The target was a Peptidase M15A C-terminal domain-containing protein from a marine sediment metagenome.

Target sequence: MWRAKSERVNIGELHPQLRLALEKAGVLHDLLFGKPLIVTSGNDGRHSRTSRHYRNMAIDIRSWDKSELGQLTFHVILAQLAKEYDLAIFDERNRDKAPHWHLEIAD

Starting nanobody, numbered sequentially along the chain: QVQLVESGGGLVQAGGSLRLSCAASGRDLSDNVMAWFRQAPGKEREFVAAVSLSVFADYADSVKGRFTISRDNAKNTVFLQMNSLKPEDTAVYYCAATDPNVYSTRGRYYDYWGQGTQVTVSS

This is the structural model for those sequences.
């Protein structure tokens, strides 16, 4: 299962392929960690003007609520989902604020 | 600045093996995603295999079980071991790397490319 971080997270018009990937990622996250996958951003917040976030083609998902081994395991799962749903995964866990993965439609 | 140089291509009979190498220079790429793509004449470039942080490897379905990607970070080099080669594997094979830590099977996300090495598999 997945959950939005807050009411401000906007995924109401999320690209269908990305929504399918998110649903599958949420199921796998619950099976592995016993808790929901947290979506921290969709078509909301501040991003670059040409960001895929503003086109409903990207989401940010929380990374830091898992152990280092858990994060490594889930990164592998995200890579498999990227292949299945034609996504790109950006590993932004080493950023100073809000460590996360960014998932976007690759084309 | 960053240069990727492929080697190990050539002519081989079906069922044979080749080992491709990609030497990186100009920067240590041990933290980057390194990948192999291939392009046959008249076809779009396609994903073959990728490796990230030495923690996982991923493969196109058409090569899974026959090809193995690996890397030697001490030599800043990535390899593609190709076994049980088929005529359909005939293509130019390109080494690629992305910066920053991005994973995708689409070539447009890769910032650095080698010049390619020809692999020809005869029946």
């Amino acid at each position: 299962m997945w959950r939005a971080k807050s009411e401000r997270v906007n995924i109401g018009e999320l690209h269908p392929q990305l929504r399918l990937a998110l649903e599958k990622a949420g199921v796998l996250h619950d099976l592995l960690f016993g808790k929901p996958l947290i979506v921290t951003s969709g078509n909301d917040g501040r991003h670059s003007r040409t960001s895929r976030h503003y086109r409903n083609m990207a989401i940010d998902i929380r990374s830091w609520d898992k152990s280092e081994l858990g994060q490594l395991t889930f990164h592998v799962i995200l890579a498999q989902l990227a292949k299945e749903y034609d996504l790109a995964i950006f590993d932004e866990r080493n950023r100073d604020k809000a460590p996360h993965w960014h998932l976007e439609i690759a084309d | 600045q960053v240069q990727l140089v492929e080697s190990g291509g050539g002519l081989v009979q079906a069922g044979g093996s080749l080992r491709l190498s990609c030497a990186a220079s100009g920067r240590d790429l041990s933290d980057n995603v390194m990948a192999w793509f291939r392009q046959a004449p008249g076809k779009e470039r396609e994903f073959v295999a990728a490796v990230s942080l030495s923690v996982f490897a991923d493969y196109a379905d058409s090569v899974k079980g026959r090809f193995t990607i690996s890397r030697d970070n001490a030599k800043n080099t990535v390899f593609l071991q190709m076994n049980s080669l088929k005529p359909e594997d005939t293509a130019v094979y390109y080494c690629a790397a992305t910066d920053p830590n991005v994973y995708s099977t689409r070539g447009r996300y890769y910032d650095y490319w080698g010049q390619g090495t020809q692999v020809t598999v005869s029946s």

Every structure and change in binding here was predicted by computer, not measured at the bench.

## Trial 1: positions 56 and 105

We began with F56S and T105E. The binder's Phe56, in CDR2, rested on the target's helical Val76 and Ala79, and Thr105, in CDR3, on Lys83. With these swaps, the complex was predicted to form far less readily. No reliable pose emerged, perhaps because serine gave up the ring's hydrophobic cover. The starting design remained our reference.

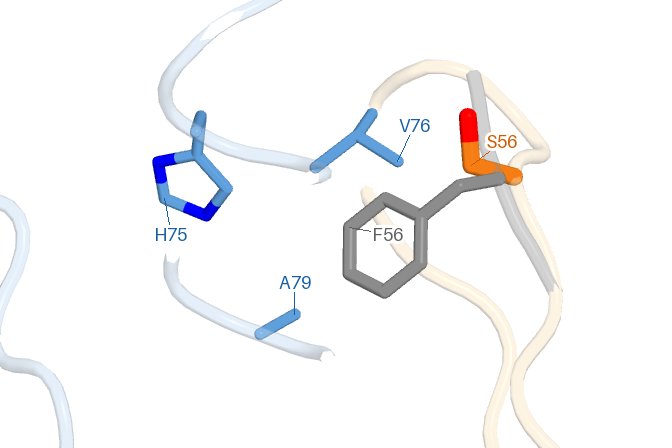
F56S laid onto the reference pose near target His75, Val76 and Ala79, with old side chains gray, new ones orange and target residues blue. In every panel, a dashed line is a polar contact in that particular model; the text goes by what most predictions agree on, which may be fewer bonds.

## Trial 2: positions 55 and 108

Next came V55Y and R108Y. Val55 touched the target's Leu72. Arg108, in CDR3, lay against target Asp107 and hydrogen-bonded to the Ala106 backbone, close to the like-charged Arg52. The predicted outcome was a large loss of binding. The model could not place this variant convincingly. Arginine's hydrogen bond may have been worth more than the nearby repulsion cost.

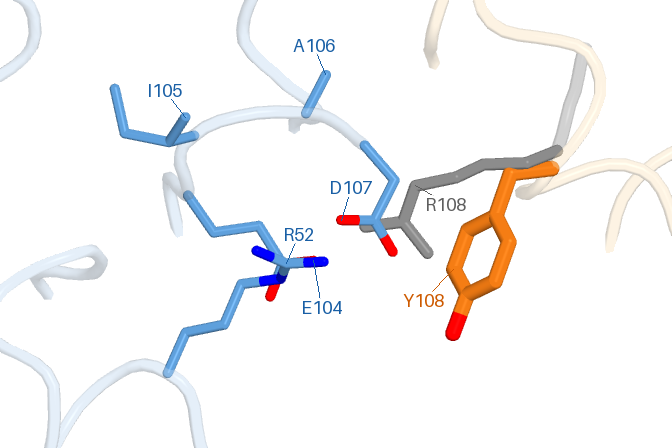
R108Y beside target Arg52 and Glu104 through Asp107.

## Trial 3: positions 56 and 109

Here the swaps were F56V and Y109W. Phe56 covered the target's helix, while Tyr109, in CDR3, lay across target Ala88, Phe90, Glu104 and Ala106 and hydrogen-bonded to Glu104. In the model, the binder appeared to bind much less tightly. Its pose was uncertain; valine may have been too short, or tryptophan too broad.

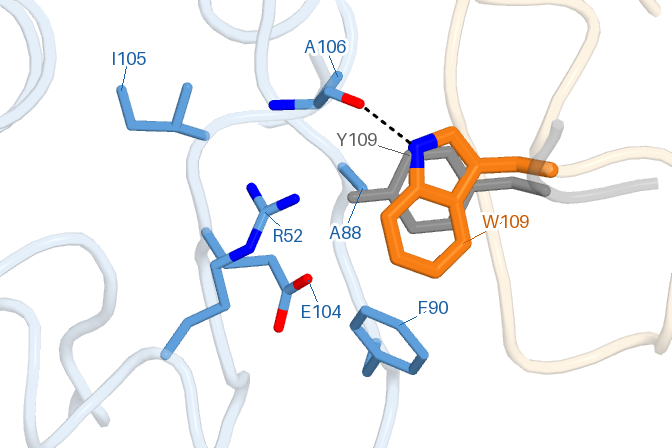
Y109W near target Ala88, Phe90, Glu104 and Ala106.

## Trial 4: positions 106 and 109

R106Y came with Y109M, again replacing the ring over the target's strands. Arg106 formed a salt bridge with target Asp86, touched Ala106 and Asp107, and hydrogen-bonded to the latter's backbone. The computed association deteriorated sharply, leaving no dependable pose. Losing either a positive charge beside two aspartates or a flat ring could explain that.

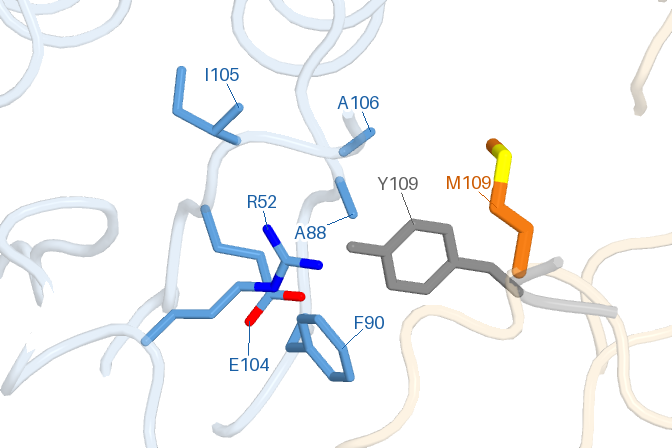
Y109M laid onto the reference pose near target Ala88, Phe90, Glu104 and Ala106.

## Trial 5: positions 59 and 105

Y59D and T105W both concerned the target's Lys83, which hydrogen-bonded to Tyr59's backbone and leaned on Thr105. Relative to the reference, the swaps left the predicted association about the same. Both new residues only grazed Lys83, suggesting some tolerance at these positions. We kept the reference.

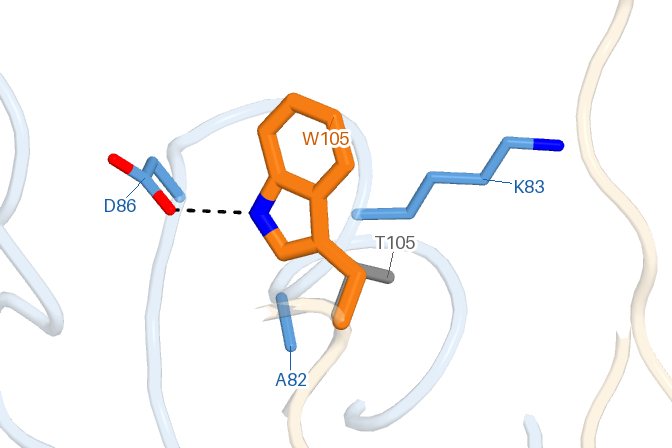
T105W beside target Ala82, Lys83 and Asp86.

## Trial 6: positions 59, 103 and 109

Three tyrosines changed in Y59P, Y103F and Y109F. Tyr59 had its backbone bond to target Lys83, and Tyr109 its hydrogen bond to Glu104. Tyr103 sat on target Ala79 and Ala82, pairing backbone to backbone with Ile89. The binder was now predicted to bind more readily, and became the reference.

Pro59 and Phe103 preserved the old contacts. Phe109 lost Glu104 but stayed on Ala88, Phe90 and Ala106. Elsewhere, Val55 reached target His75, Ala57 reached Ala79, and Arg106 gained a salt bridge with Asp107, while Phe56 loosened and Asp58 stopped packing against Lys83. Plain rings may have suited these largely nonpolar patches, though no single swap could take the credit.

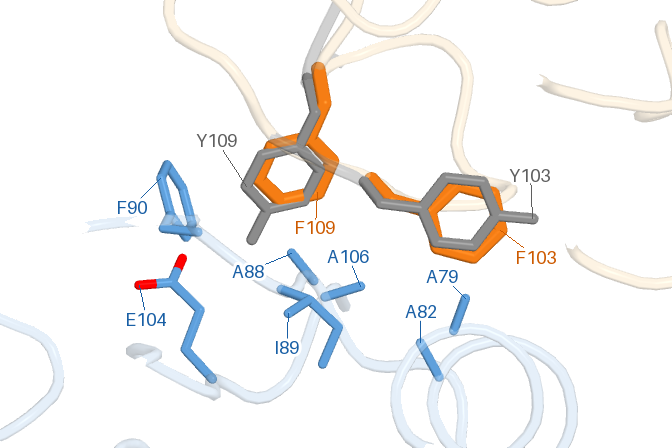
Y109F and Y103F among target Ala79, Ala82, Ala88, Ile89, Phe90, Glu104 and Ala106.

## Trial 7: positions 56 and 109

We then tried F56M and F109S. Phe56 now only brushed the target's Val76 and Gln80, whereas Phe109 covered Ala88, Phe90 and Ala106. The complex was expected to form far less readily. There was no trustworthy pose, plausibly because neither replacement offered an aromatic face.

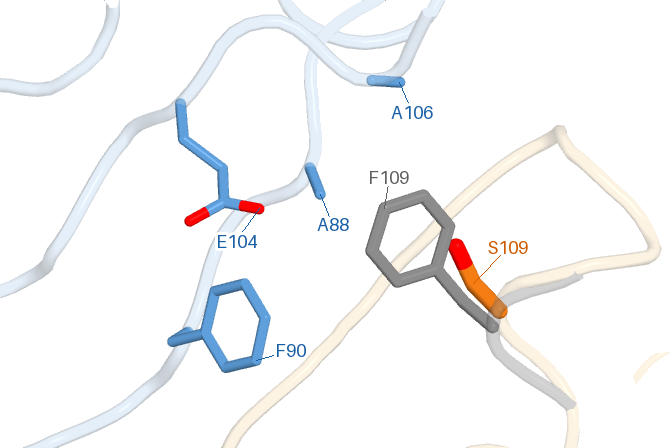
F109S laid onto the reference pose near target Ala88, Phe90, Glu104 and Ala106.

## Trial 8: positions 54, 58 and 102

This trial combined S54M, D58S and V102W. Ser54 skimmed the target around His75 and Asp91. Asp58 touched target Gln80 and made a backbone hydrogen bond with Lys83, and Val102 rested on Phe90. The modelled outcome was a steep loss of binding. With no settled pose to inspect, crowding by methionine or tryptophan was only a guess.

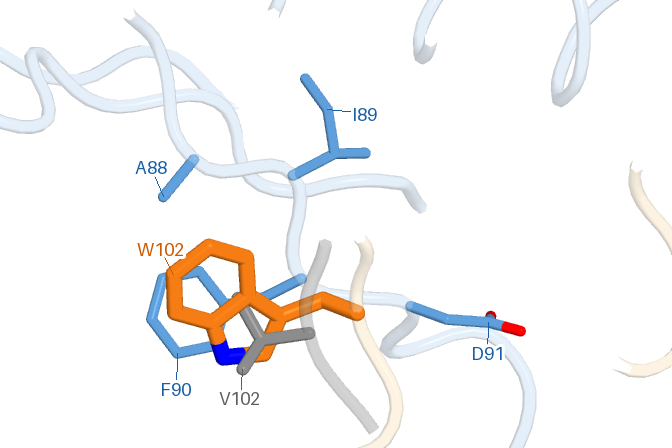
V102W laid onto the reference pose beside target Ala88 through Asp91.

## Trial 9: positions 59 and 104

P59R and S104Y replaced the proline whose backbone bonded to target Lys83 and the small serine against target Ala88. In the prediction, the binder appeared to hold on much less tightly. Its placement was unreliable. Arginine may have repelled the lysine, or tyrosine may have lacked room against the strand.

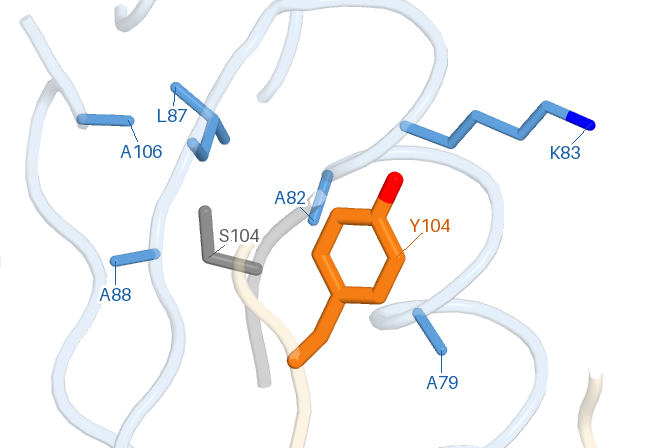
S104Y near target Lys83, Leu87, Ala88 and Ala106.

## Trial 10: positions 54, 56 and 104

Next were S54W, F56L and S104D. Ser54 and Phe56 lightly touched the target's helix, and Ser104 met its Ala88. The predicted association deteriorated badly, with no credible pose. Added bulk at 54, the missing ring at 56 and a charge against alanine were all possible causes.

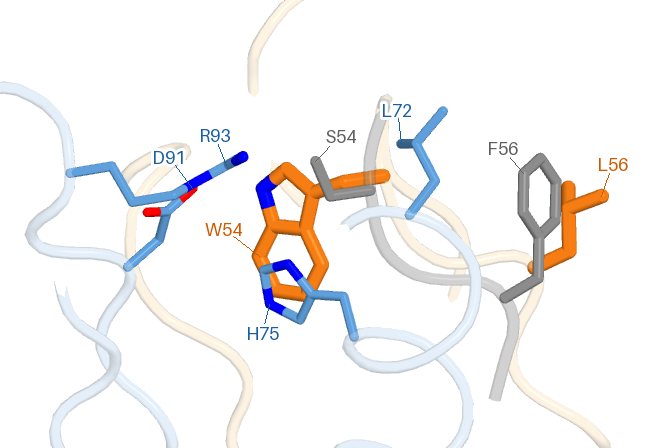
S54W and F56L with target Leu72, His75, Asp91 and Arg93.

## Trial 11: positions 104 and 109

S104E and F109P changed two residues that shared the target's Ala88, with Phe109 also covering Phe90 and Ala106. Relative to the reference, they greatly weakened the computed association. The pose was unresolved. Glutamate probably fitted this nonpolar spot poorly, and proline could have bent the loop as well as removing the aromatic contact.

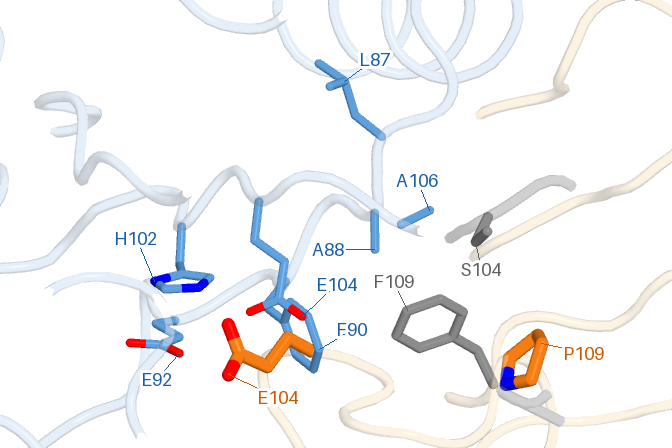
F109P and S104E laid onto the reference pose near target Ala88, Phe90, Glu104 and Ala106.

## Trial 12: positions 52 and 56

S52L and F56Y both fell in CDR2. The binder's Ser52 had no lasting target contact, and Phe56 just reached target Val76 and Gln80. The binder was now expected to bind more readily, so both swaps went into the reference.

Tyr56 settled onto Val76, and Leu52 grazed Ala79. Phe103 picked up target Lys83, while Val55 and Ala57 lost their contacts with His75 and Ala79. The pair may have seated the loop better on the helix while keeping a ring at 56.

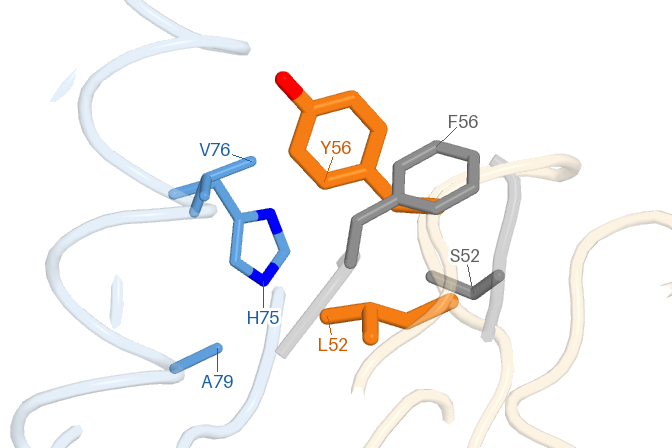
F56Y and S52L beside target His75, Val76 and Ala79.

## Trial 13: positions 52 and 104

We followed with L52V and S104D. Leu52 made slight contact with the target's Ala79, and Ser104 lay on its Ala88. The complex was predicted to form much less readily and had no clear pose. A carboxylate at 104 again looked suspect, although shortening Leu52 could have contributed.

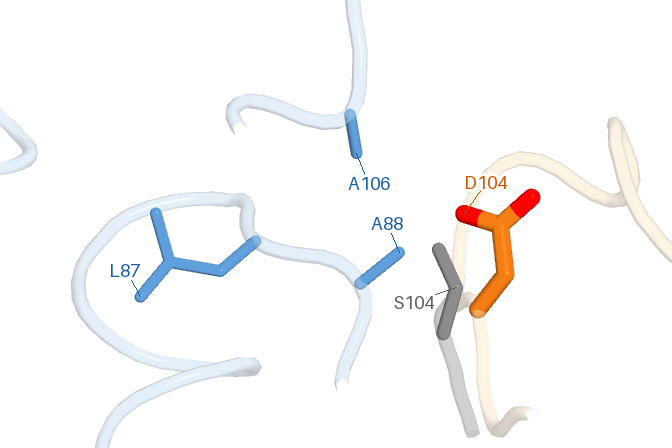
S104D laid onto the reference pose near target Leu87, Ala88 and Ala106.

## Trial 14: positions 55 and 58

Then came V55L and D58A. Val55 had no consistent target contact. Asp58 hydrogen-bonded to target Gln80 and lay against Lys83, forming a salt bridge. The predicted outcome was a gain in binding, and this variant became the reference.

Neither new residue touched the target steadily, so the contacts did not explain the gain. Exposed salt bridges often contribute little, because water competes for both charges.

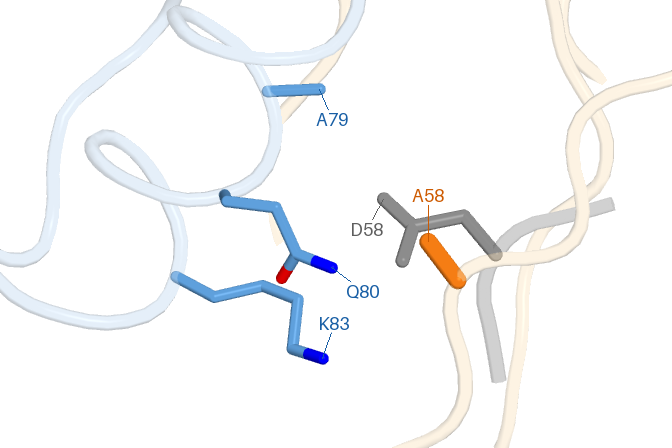
D58A near target Ala79, Gln80 and Lys83.

## Trial 15: positions 102, 104 and 109

V102D, S104N and F109E all faced the target's strands, where Val102 met Phe90, Ser104 met Ala88, and Phe109 met both. In the model, the binder appeared to bind far less tightly. No convincing pose remained, probably because polar and charged groups were poor partners for this hydrophobic surface.

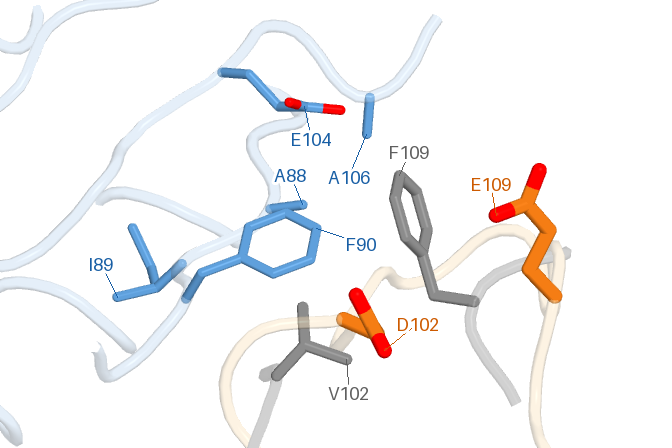
F109E and V102D laid onto the reference pose near target Ala88, Ile89, Phe90, Glu104 and Ala106.

## Trial 16: positions 52, 53 and 108

Here we had L52Y, L53I and R108Y. Leu52 brushed target Ala79, Leu53 rested on His75, and Arg108 bonded to the Ala106 backbone near the target's Arg52. The modelled association deteriorated greatly, and the reference stood.

Tyr52 lay against Ala79 and Ile53 kept His75, but Tyr108 made no steady contact. The lost hydrogen bond was a plausible cause, consistent with trial 2, though R108Y was never tested alone.

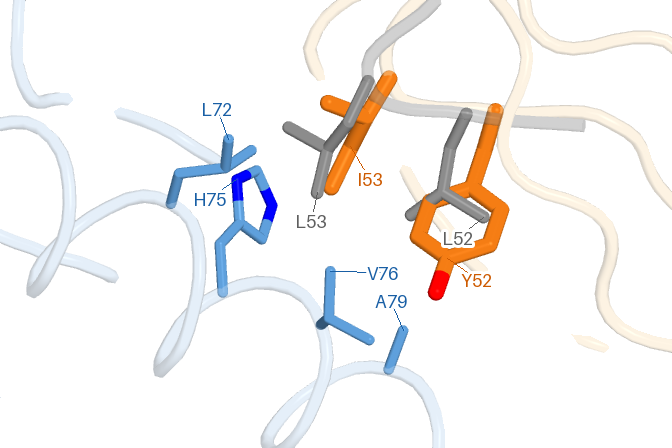
L53I and L52Y beside target Leu72, His75, Val76 and Ala79.

## What the predictions favored

The best design came from trial 14 and carried S52L, V55L, F56Y, D58A, Y59P, Y103F and Y109F. It was predicted to bind far better than the start, with a confidently modelled interface.

Final sequence: QVQLVESGGGLVQAGGSLRLSCAASGRDLSDNVMAWFRQAPGKEREFVAAVLLSLYAAPADSVKGRFTISRDNAKNTVFLQMNSLKPEDTAVYYCAATDPNVFSTRGRFYDYWGQGTQVTVSS

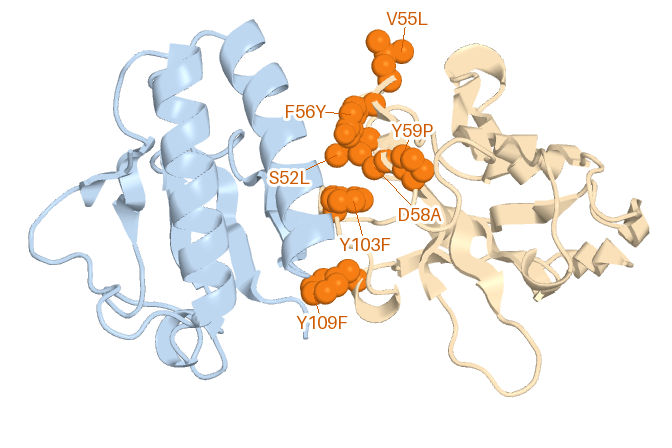
The final complex, with the target pale blue, the binder pale orange and side chains that differ from the start as orange spheres.

Along the target's helix, the predictions favored a hydrophobic Leu53 on His75 and an aromatic Tyr56 on Val76, its polar tip able to hydrogen-bond to Gln80. Phe103 covered target Ala79, Ala82 and Lys83. That lysine also met Thr105 and Pro59's backbone, and did not need a salt bridge from the binder's position 58.

On the target's strands, Asn101 and Phe103 paired through their backbones with Asp91 and Ile89. The preferred side chains were a compact, nonpolar Val102 on Phe90, a small Ser104 on Ala88, and a phenyl ring at 109 across Ala88, Phe90 and Ala106. At the edge, the predictions favored two binder arginines: Arg106 for target Asp86, and Arg108 for the Ala106 backbone.

Since swaps always came in groups, the cautions were inferences. The predictions argued against removing the ring at 56, going beyond phenylalanine or tyrosine at 109, adding bulk or charge at 102 or 104, enlarging Ser54, and trading either arginine for tyrosine.